# A helical minibinder against the methyltransferase RlmH

The starting design is a 67-residue minibinder that rests its first two helices against RlmH, a 23S ribosomal RNA methyltransferase, here from Solidesulfovibrio.

Target sequence: MKPIRLYVIGAAKTPFFKDAAAHYLVALRRHLPAEEIVVRDGKAADAARRKDEEGKALLARLSPRDTVIVLDEHGRGLTSRELAAKVSACIEDPGRVPCFVIGGAYGLSQAVLDRADLTLSLCPGTLPHELARVVLYEQLYRAAAILAGAPYHH

Starting design: QSYDRFIDKLFTILKFIVLALKSAREDGDEKNIKELEEQLKKFGKKANKYGDEEHREIVAEILKLAE

The predicted pose of the binder on its target:
């Protein structure tokens, strides 16, 4: 089984959010293979060029067959069971890998948004990107627990 | 839009902010404390907006942990 891929821009800086994300990644890996892939922050001074650099690096890592799920506050809200069903559908097809993408401080380029197969919202409103990372990893652990029949999700 | 799609996630978000705030206070990270207090108010308000009375009681308990 190919791992779930978690694409993030830049390393976590805040100690609590770094440790919390690592905790939930370990928890997720008890149920499903998962890999965090850190894409470097763009270096251009201009925000638009920085997003473009980050977007090109992200897109270069993606296969046309990947299911690309982008985090965006304007995306679709999924319940924990709906997210579990989405993950299950992707891993049941051996040619498809769910690839979750979290933008950096400036967000994601239009090219990445255009590639997305699904745009996911975790909550109404903008989440700081380090908090979004922790919340996504917790939600994926919850989805994996549902798929395994474990008692984490109530 | 259905509020129950987000309410559990909002509680999760609030709990993470509270824990991060406690950690930032232990570290004396004043800039991070200020930012986290702002986020706590923002997401507390959202959780109160989308929740019912029982949910608002839970929000109140979570927010007290940050005092």
């Amino acid at each position: 089984m190919k791992p779930i891929r978690l694409y993030v821009i830049g390393a976590a800086k805040t100690p609590f959010f770094k440790d919390a994300a690592a905790h939930y990644l370990v928890a997720l890996r008890r149920h499903l293979p998962a890999e965090e892939i850190v894409v470097r922050d763009g270096k251009a001074a201009d925000a638009a060029r920085r997003k473009d650099e980050e977007g090109k690096a992200l897109l270069a890592r993606l296969s046309p067959r990947d299911t690309v799920i982008v985090l965006d506050e304007h995306g679709r809200g999924l319940t924990s069971r709906e997210l579990a069903a989405k993950v299950s559908a992707c891993i049941e097809d051996p040619g498809r890998v769910p690839c979750f993408v979290i933008g950096g401080a400036y967000g994601l380029s239009q090219a990445v948004l255009d590639r997305a197969d699904l745009t996911l919202s975790l909550c109404p409103g903008t989440l700081p990107h380090e908090l979004a990372r922790v919340v996504l990893y917790e939600q994926l652990y919850r989805a994996a627990a549902i798929l395994a029949g474990a008692p984490y999700h109530h | 839009q259905s509020y129950d799609r987000f309410i559990d996630k909002l509680f999760t978000i609030l709990k993470f902010i509270v824990l991060a705030l406690k950690s930032a206070r232990e570290d004396g990270d004043e800039k991070n404390i200020k930012e986290l207090e702002e986020q706590l108010k923002k997401f507390g308000k959202k959780a109160n907006k989308y929740g019912d009375e029982e949910h608002r009681e839970i929000v109140a308990e979570i927010l007290k942990l940050a005092e």

Helix 1 runs from the target's loops around Leu78 and Leu122, across Leu131, Val134 and Val135, to its Phe16 and Phe17. Helix 2 follows the target loop from Cys123 to Pro128.

All structures and binding effects here are a model's predictions, presumably sensible but never measured. Each mutant is compared with the parent, the best design so far, which stays in place unless a mutant replaces it.

## The hydrophobic face and its edges

I13T/F16K alters binder Ile13, which touches the target's Cys123 and Leu127, and binder Phe16, which touches its Phe16, Tyr24, Val134, Val135 and Glu138. The mutant is predicted to bind far worse. It has no reliable docked position, probably because polar and charged groups suit this greasy surface poorly.

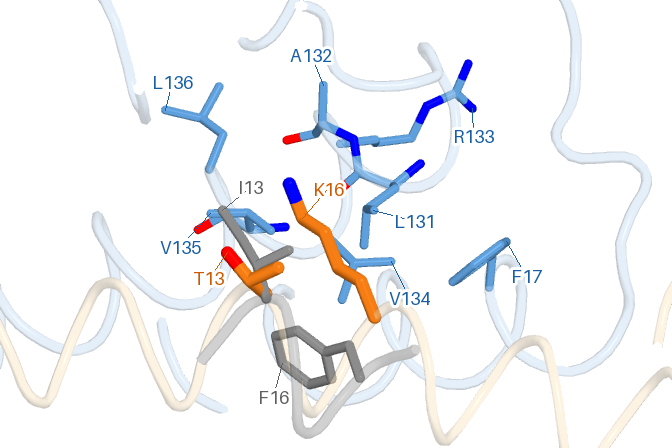
I13T/F16K laid onto the parent's pose near target Leu131, Val134 and Val135, with old side chains gray, new ones orange and target residues blue. Only one of the repeated predictions is pictured each time, with dashes for its possible hydrogen bonds; the text goes by what most predictions agree on, which may be fewer bonds.

L19M replaces a leucine lying against the target's Phe16. This is expected to enhance affinity, and the mutant becomes the parent. Methionine touches the same ring, and its flexible chain may fit it more closely.

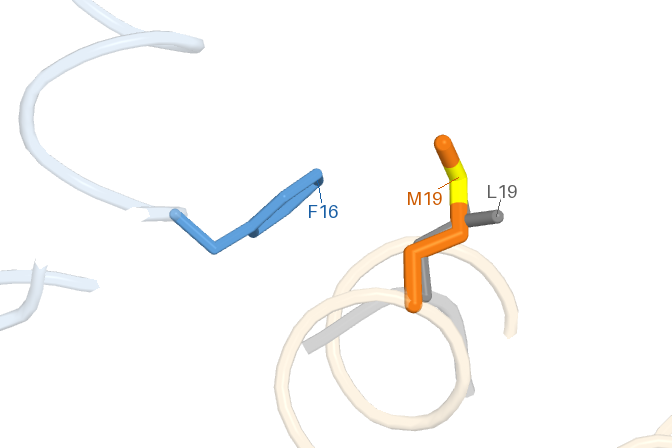
L19M beside the target's Phe16.

F43Y adds a hydroxyl to a ring that contacts target Cys123 and Leu127. Binding is predicted to weaken sharply. Tyrosine keeps Leu127 and hydrogen-bonds to the target's Thr126 backbone, so the contacts hardly explain the loss; perhaps the hydroxyl is awkward to accommodate.

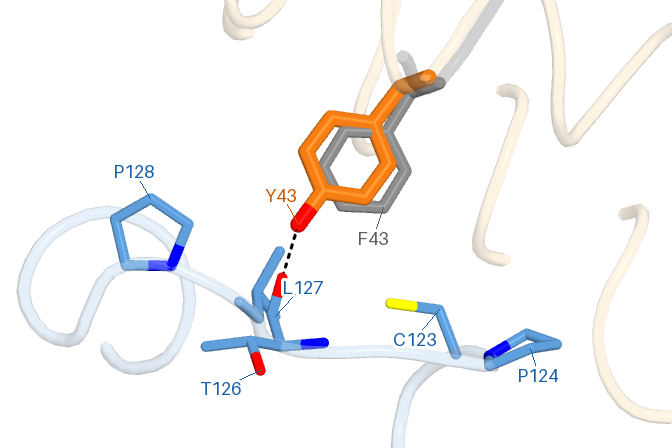
F43Y with target Cys123, Thr126 and Leu127.

In A20G/S23T/L36Y, the old alanine touches the target's Phe16 and Phe17, the serine grazes its Phe16, and the leucine meets its Phe17. The combination is expected to reduce affinity greatly. No dependable complex emerges; glycine may loosen the helix, or tyrosine may crowd the site.

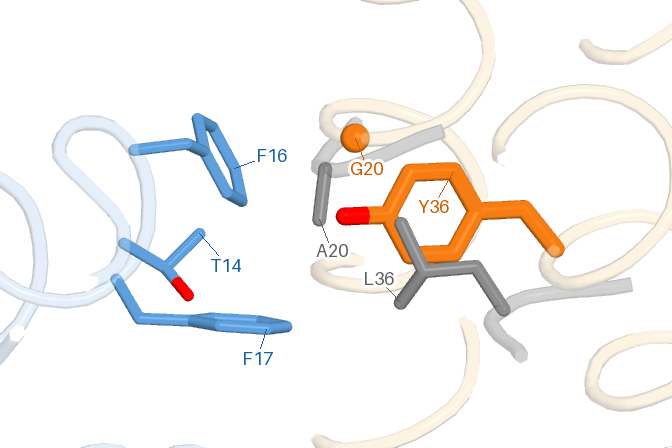
A20G and L36Y near the target's Phe16 and Phe17.

I13R/Q39N changes the isoleucine against target Cys123, Leu127 and Val135, and the glutamine on target Pro128. Much worse binding is predicted. The binder's placement becomes uncertain, plausibly because arginine brings charge into a nonpolar site, though asparagine may contribute.

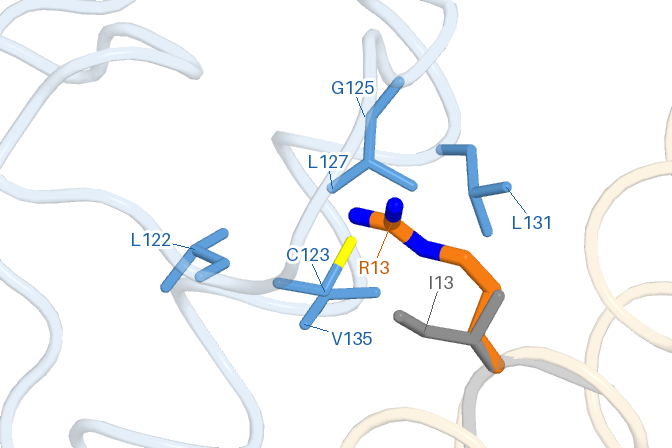
I13R laid onto the parent's pose among target Cys123, Leu127 and Val135.

R5V/A20I/L36I removes a salt bridge to target Glu82 and alters the alanine and leucine beside the target's phenylalanine pair. These changes are predicted to weaken binding severely. No convincing pose results, and isoleucine may be too bulky for position 20, but the effects cannot be separated.

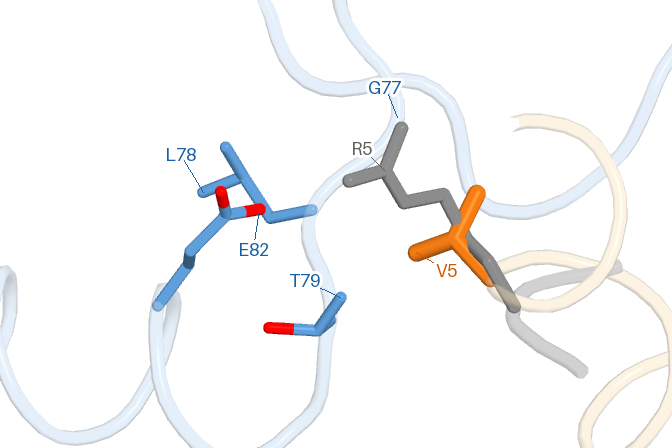
R5V near target Thr79 and Glu82.

K15R/Y50L changes a lysine with no persistent target contact and a tyrosine touching target Pro124. The mutant is predicted to bind better and takes over as parent. Neither new residue holds a steady contact, so the contacts leave the gain unexplained.

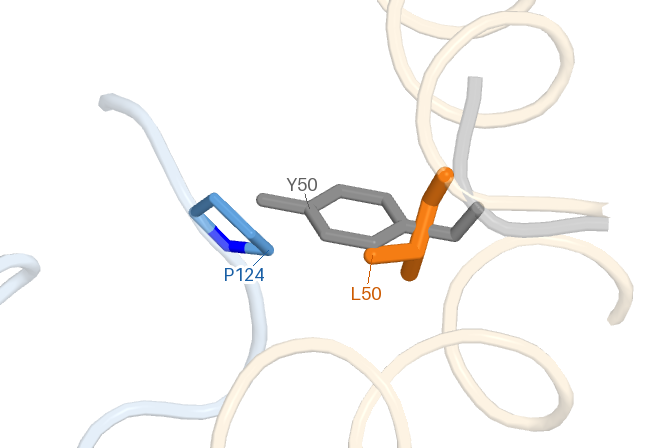
Y50L near target Pro124.

## Around the target's Leu78, Leu122 and Val134

K9F/K42T/F43W replaces both lysines that hydrogen-bond to target backbone, Lys9 to Leu78 and Lys42 to Thr126, along with the phenylalanine on target Leu127. Binder Lys9 also lies against target Leu122 and Gln139. Affinity is expected to fall steeply. The model cannot settle on a pose, possibly because those polar anchors are gone.

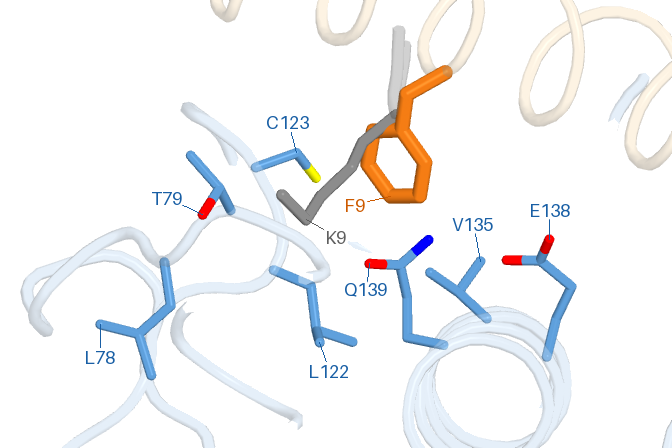
K9F among target Leu78, Leu122 and Gln139.

K9I/A20Y changes the same Lys9 and the alanine facing the target's phenylalanines. This pair is predicted to weaken binding. The binder docks differently: Ile9 meets target Tyr24, Val134, Val135 and Glu138, while Tyr20 touches target Pro15 and Phe16 and hydrogen-bonds to its Asp19. A lost anchor or added bulk could drive the shift.

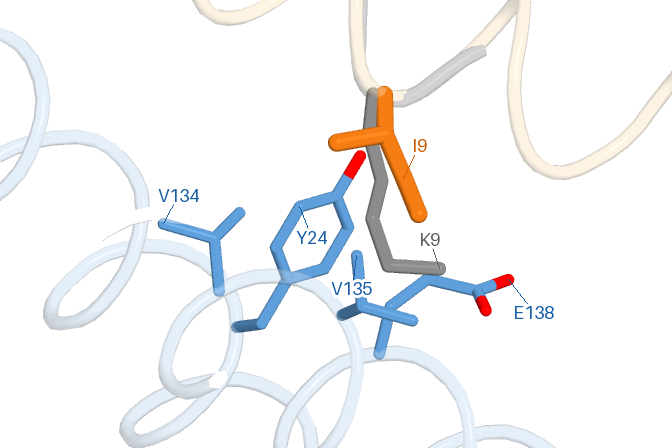
K9I near target Tyr24, Val134, Val135 and Glu138, with the old binder laid onto the new pose.

R5P/F16I replaces the arginine that touches target Thr79 and pairs with Glu82, and the large ring spanning the target's Val134 patch. The changes are expected to enhance affinity, and both are carried forward. Pro5 lies on target Gly77, Leu78 and Thr79, Ile16 covers Leu131, Val134 and Val135, and binder Ser23 now rests on the target's Phe16. Proline may stiffen the binder's loop, or the smaller isoleucine may let the helix settle.

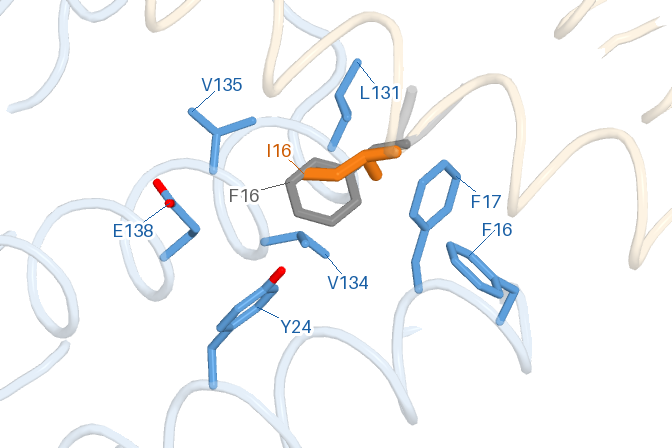
F16I with target Leu131, Val134 and Val135.

L65K alters a helix 3 residue with no lasting target contact. Predicted binding is essentially unchanged, so the parent stays. The lysine also remains clear of the target, which likely explains the indifference.

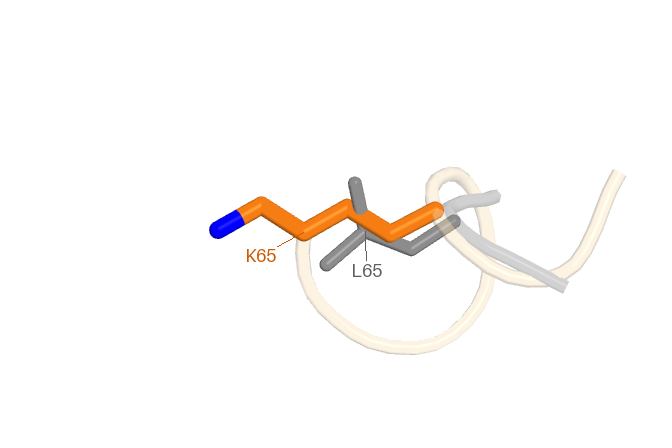
L65K, with no target residue close enough to be drawn.

## The target's Cys123 to Pro128 loop and its neighbors

K9S/F43W changes the lysine bonded to target Leu78 and the phenylalanine on target Leu127. The mutant is predicted to bind much worse. Ser9 bonds to the target's Leu122 backbone instead, and Trp43 spreads from Cys123 to Leu127. Binder Leu10 gains target Pro124 while Lys46 loses it. The wider contact apparently cannot offset losing lysine's reach.

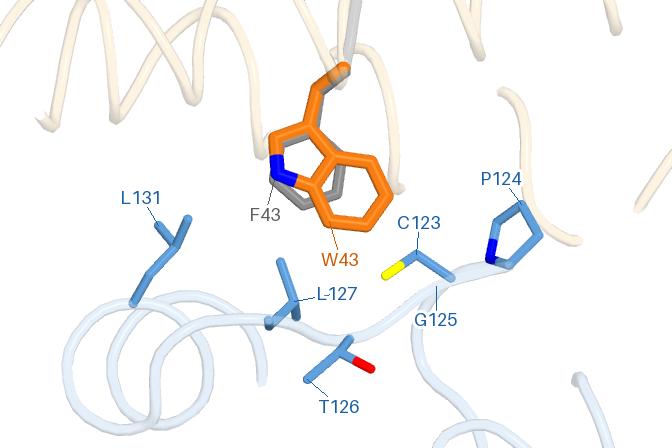
F43W along target Cys123 to Leu127.

F6Y/L36N/K46V alters the ring lying on target Gly77 and Ser121 to Pro124, the leucine on its Phe17, and the lysine on its Pro124. The set is predicted to strengthen binding and defines the new parent. Tyr6 keeps the packing and adds hydrogen bonds to the Gly77 backbone and Ser121. Asn36 only brushes Phe17, Val46 retains Pro124, and binder Phe43 picks up target Cys123 and Gly125. The satisfied hydroxyl is an attractive explanation, though it is never tested alone.

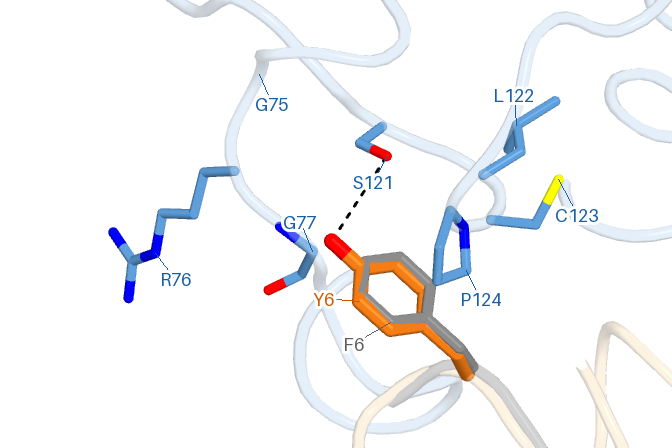
F6Y with target Gly77 and Ser121 to Pro124.

N32Q lengthens a residue that just skims target Thr14. Affinity is expected to stay about level, and the change is not kept. Glutamine does rest on Thr14, but this peripheral contact seems to be worth little.

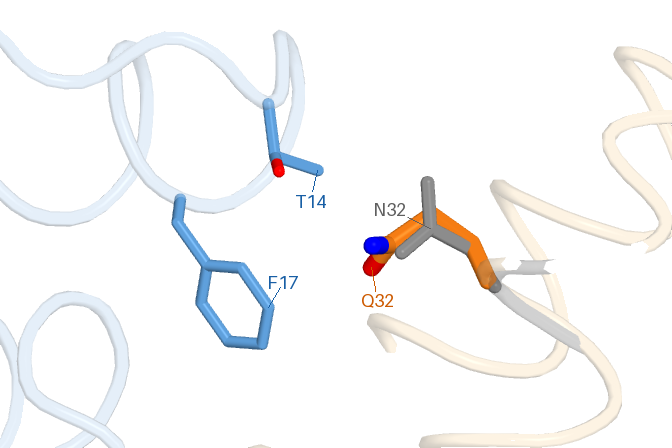
N32Q near target Thr14 and Phe17.

K9S on its own removes the lysine touching target Leu78, Leu122 and Gln139. It is expected to reduce affinity. Serine again bonds to the Leu122 backbone; binder Ile16 gains target Val135, and Phe43 loses target Gly125. Lysine probably suits this site because it combines a long packing chain with a donor that reaches Leu78.

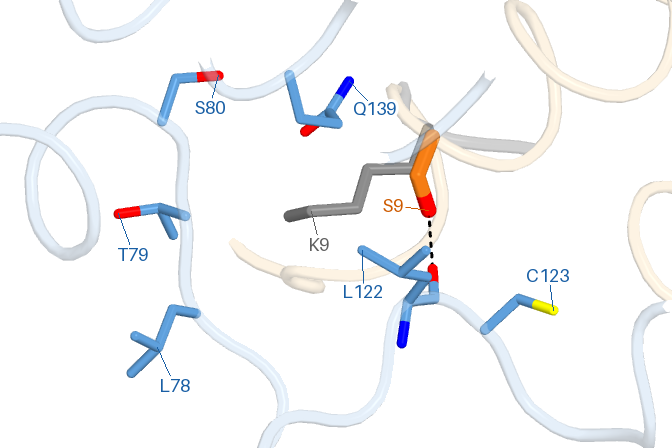
K9S among target Leu78, Leu122 and Gln139.

Q39T/F43W/E57K changes the glutamine on target Pro128, the phenylalanine on Cys123, Gly125 and Leu127, and a glutamate off the interface. A large drop in affinity is predicted. Thr39 scarcely reaches target Pro128 and Leu131, Trp43 adds Pro124, and Lys57 has no steady partner. Binder Tyr6 loses its Gly77 bond and Leu10 its Cys123 contact, suggesting a slight reseating of the binder.

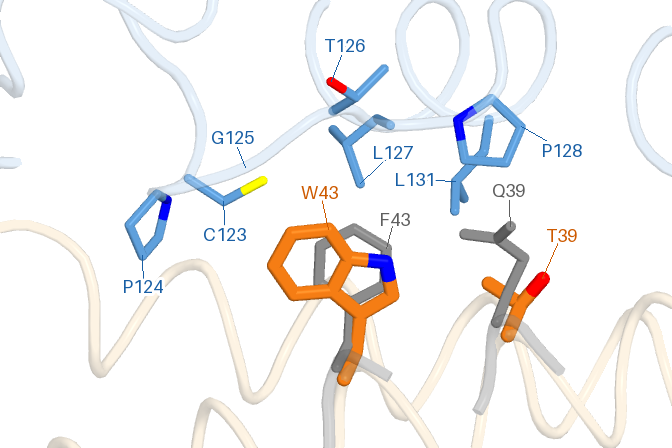
Q39T and F43W along target Cys123 to Pro128.

N32Q/F43W pairs changes at the asparagine near target Thr14 and that same phenylalanine. The mutant is predicted to bind about as well as the parent, which is retained. Gln32 meets Thr14 and Trp43 covers Cys123 to Leu127, while the same Tyr6 and Leu10 contacts disappear. Since N32Q alone is neutral, tryptophan appears tolerable, and those losses alone seem insufficient to explain the preceding drop.

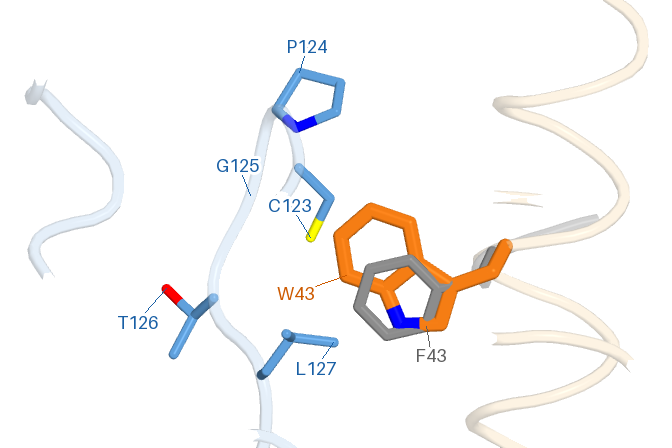
F43W beside target Cys123 to Leu127.

K9S/Q39T/F43W replaces the residues on target Leu78, Pro128 and Leu127, respectively. Together they are predicted to weaken binding greatly. Ser9 bonds to target Leu122, Thr39 leaves Pro128 and only grazes Leu131, and Trp43 adds Pro124. Binder Ile16 gains Val135, while the Tyr6 and Leu10 losses recur. Shortening positions 9 and 39 is the likely cost, though Q39T is never isolated.

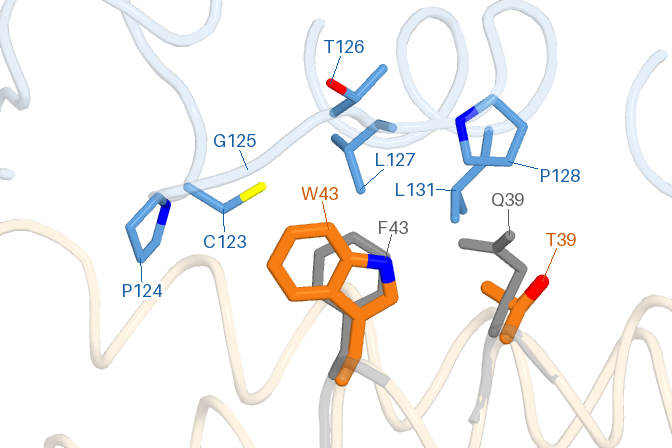
Q39T and F43W near target Leu127, Pro128 and Leu131.

## What the target wants from a binder

The best design is the F6Y/L36N/K46V mutant, which also carries L19M, K15R/Y50L and R5P/F16I. It is predicted to bind far better than the starting design, with a confidently modelled interface.

Final design: QSYDPYIDKLFTILRIIVMALKSAREDGDEKNIKENEEQLKKFGKVANKLGDEEHREIVAEILKLAE

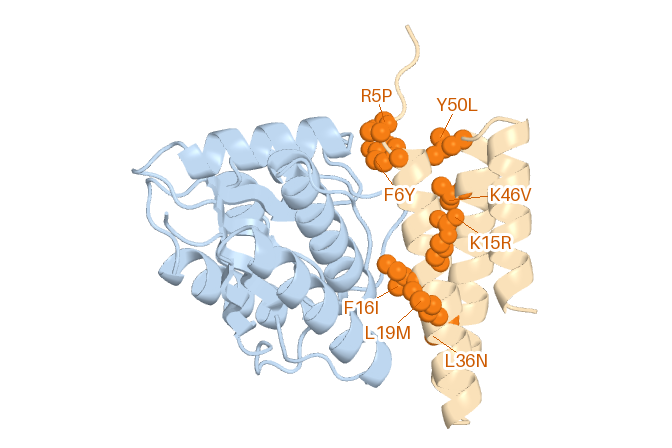
The final complex, with the target pale blue, the binder pale orange and side chains that differ from the start as orange spheres.

The predictions favor a nonpolar stripe on helix 1: Ile13, Ile16 and Ile17 over the target's Leu127, Leu131, Val134 and Val135, then Met19 and a small Ala20 at its phenylalanine pair. At the other end, they favor binder Pro5 on the target's Gly77 to Thr79 loop, Tyr6 bonding to Gly77 and Ser121, and a long Lys9 reaching the Leu78 backbone.

On helix 2, the favored residues are Gln39 on target Pro128, Lys42 at the Thr126 backbone, Phe43 on Leu127 and Val46 on Pro124. Tryptophan at 43 shows no predicted advantage.

The predictions argue against tyrosine at 43 and serine at 9. Less certainly, because the changes come in combinations, they also disfavor other replacements of Lys9, polar or charged residues at 13 and 16, glycine or bulk at 20, and shorter side chains at 39.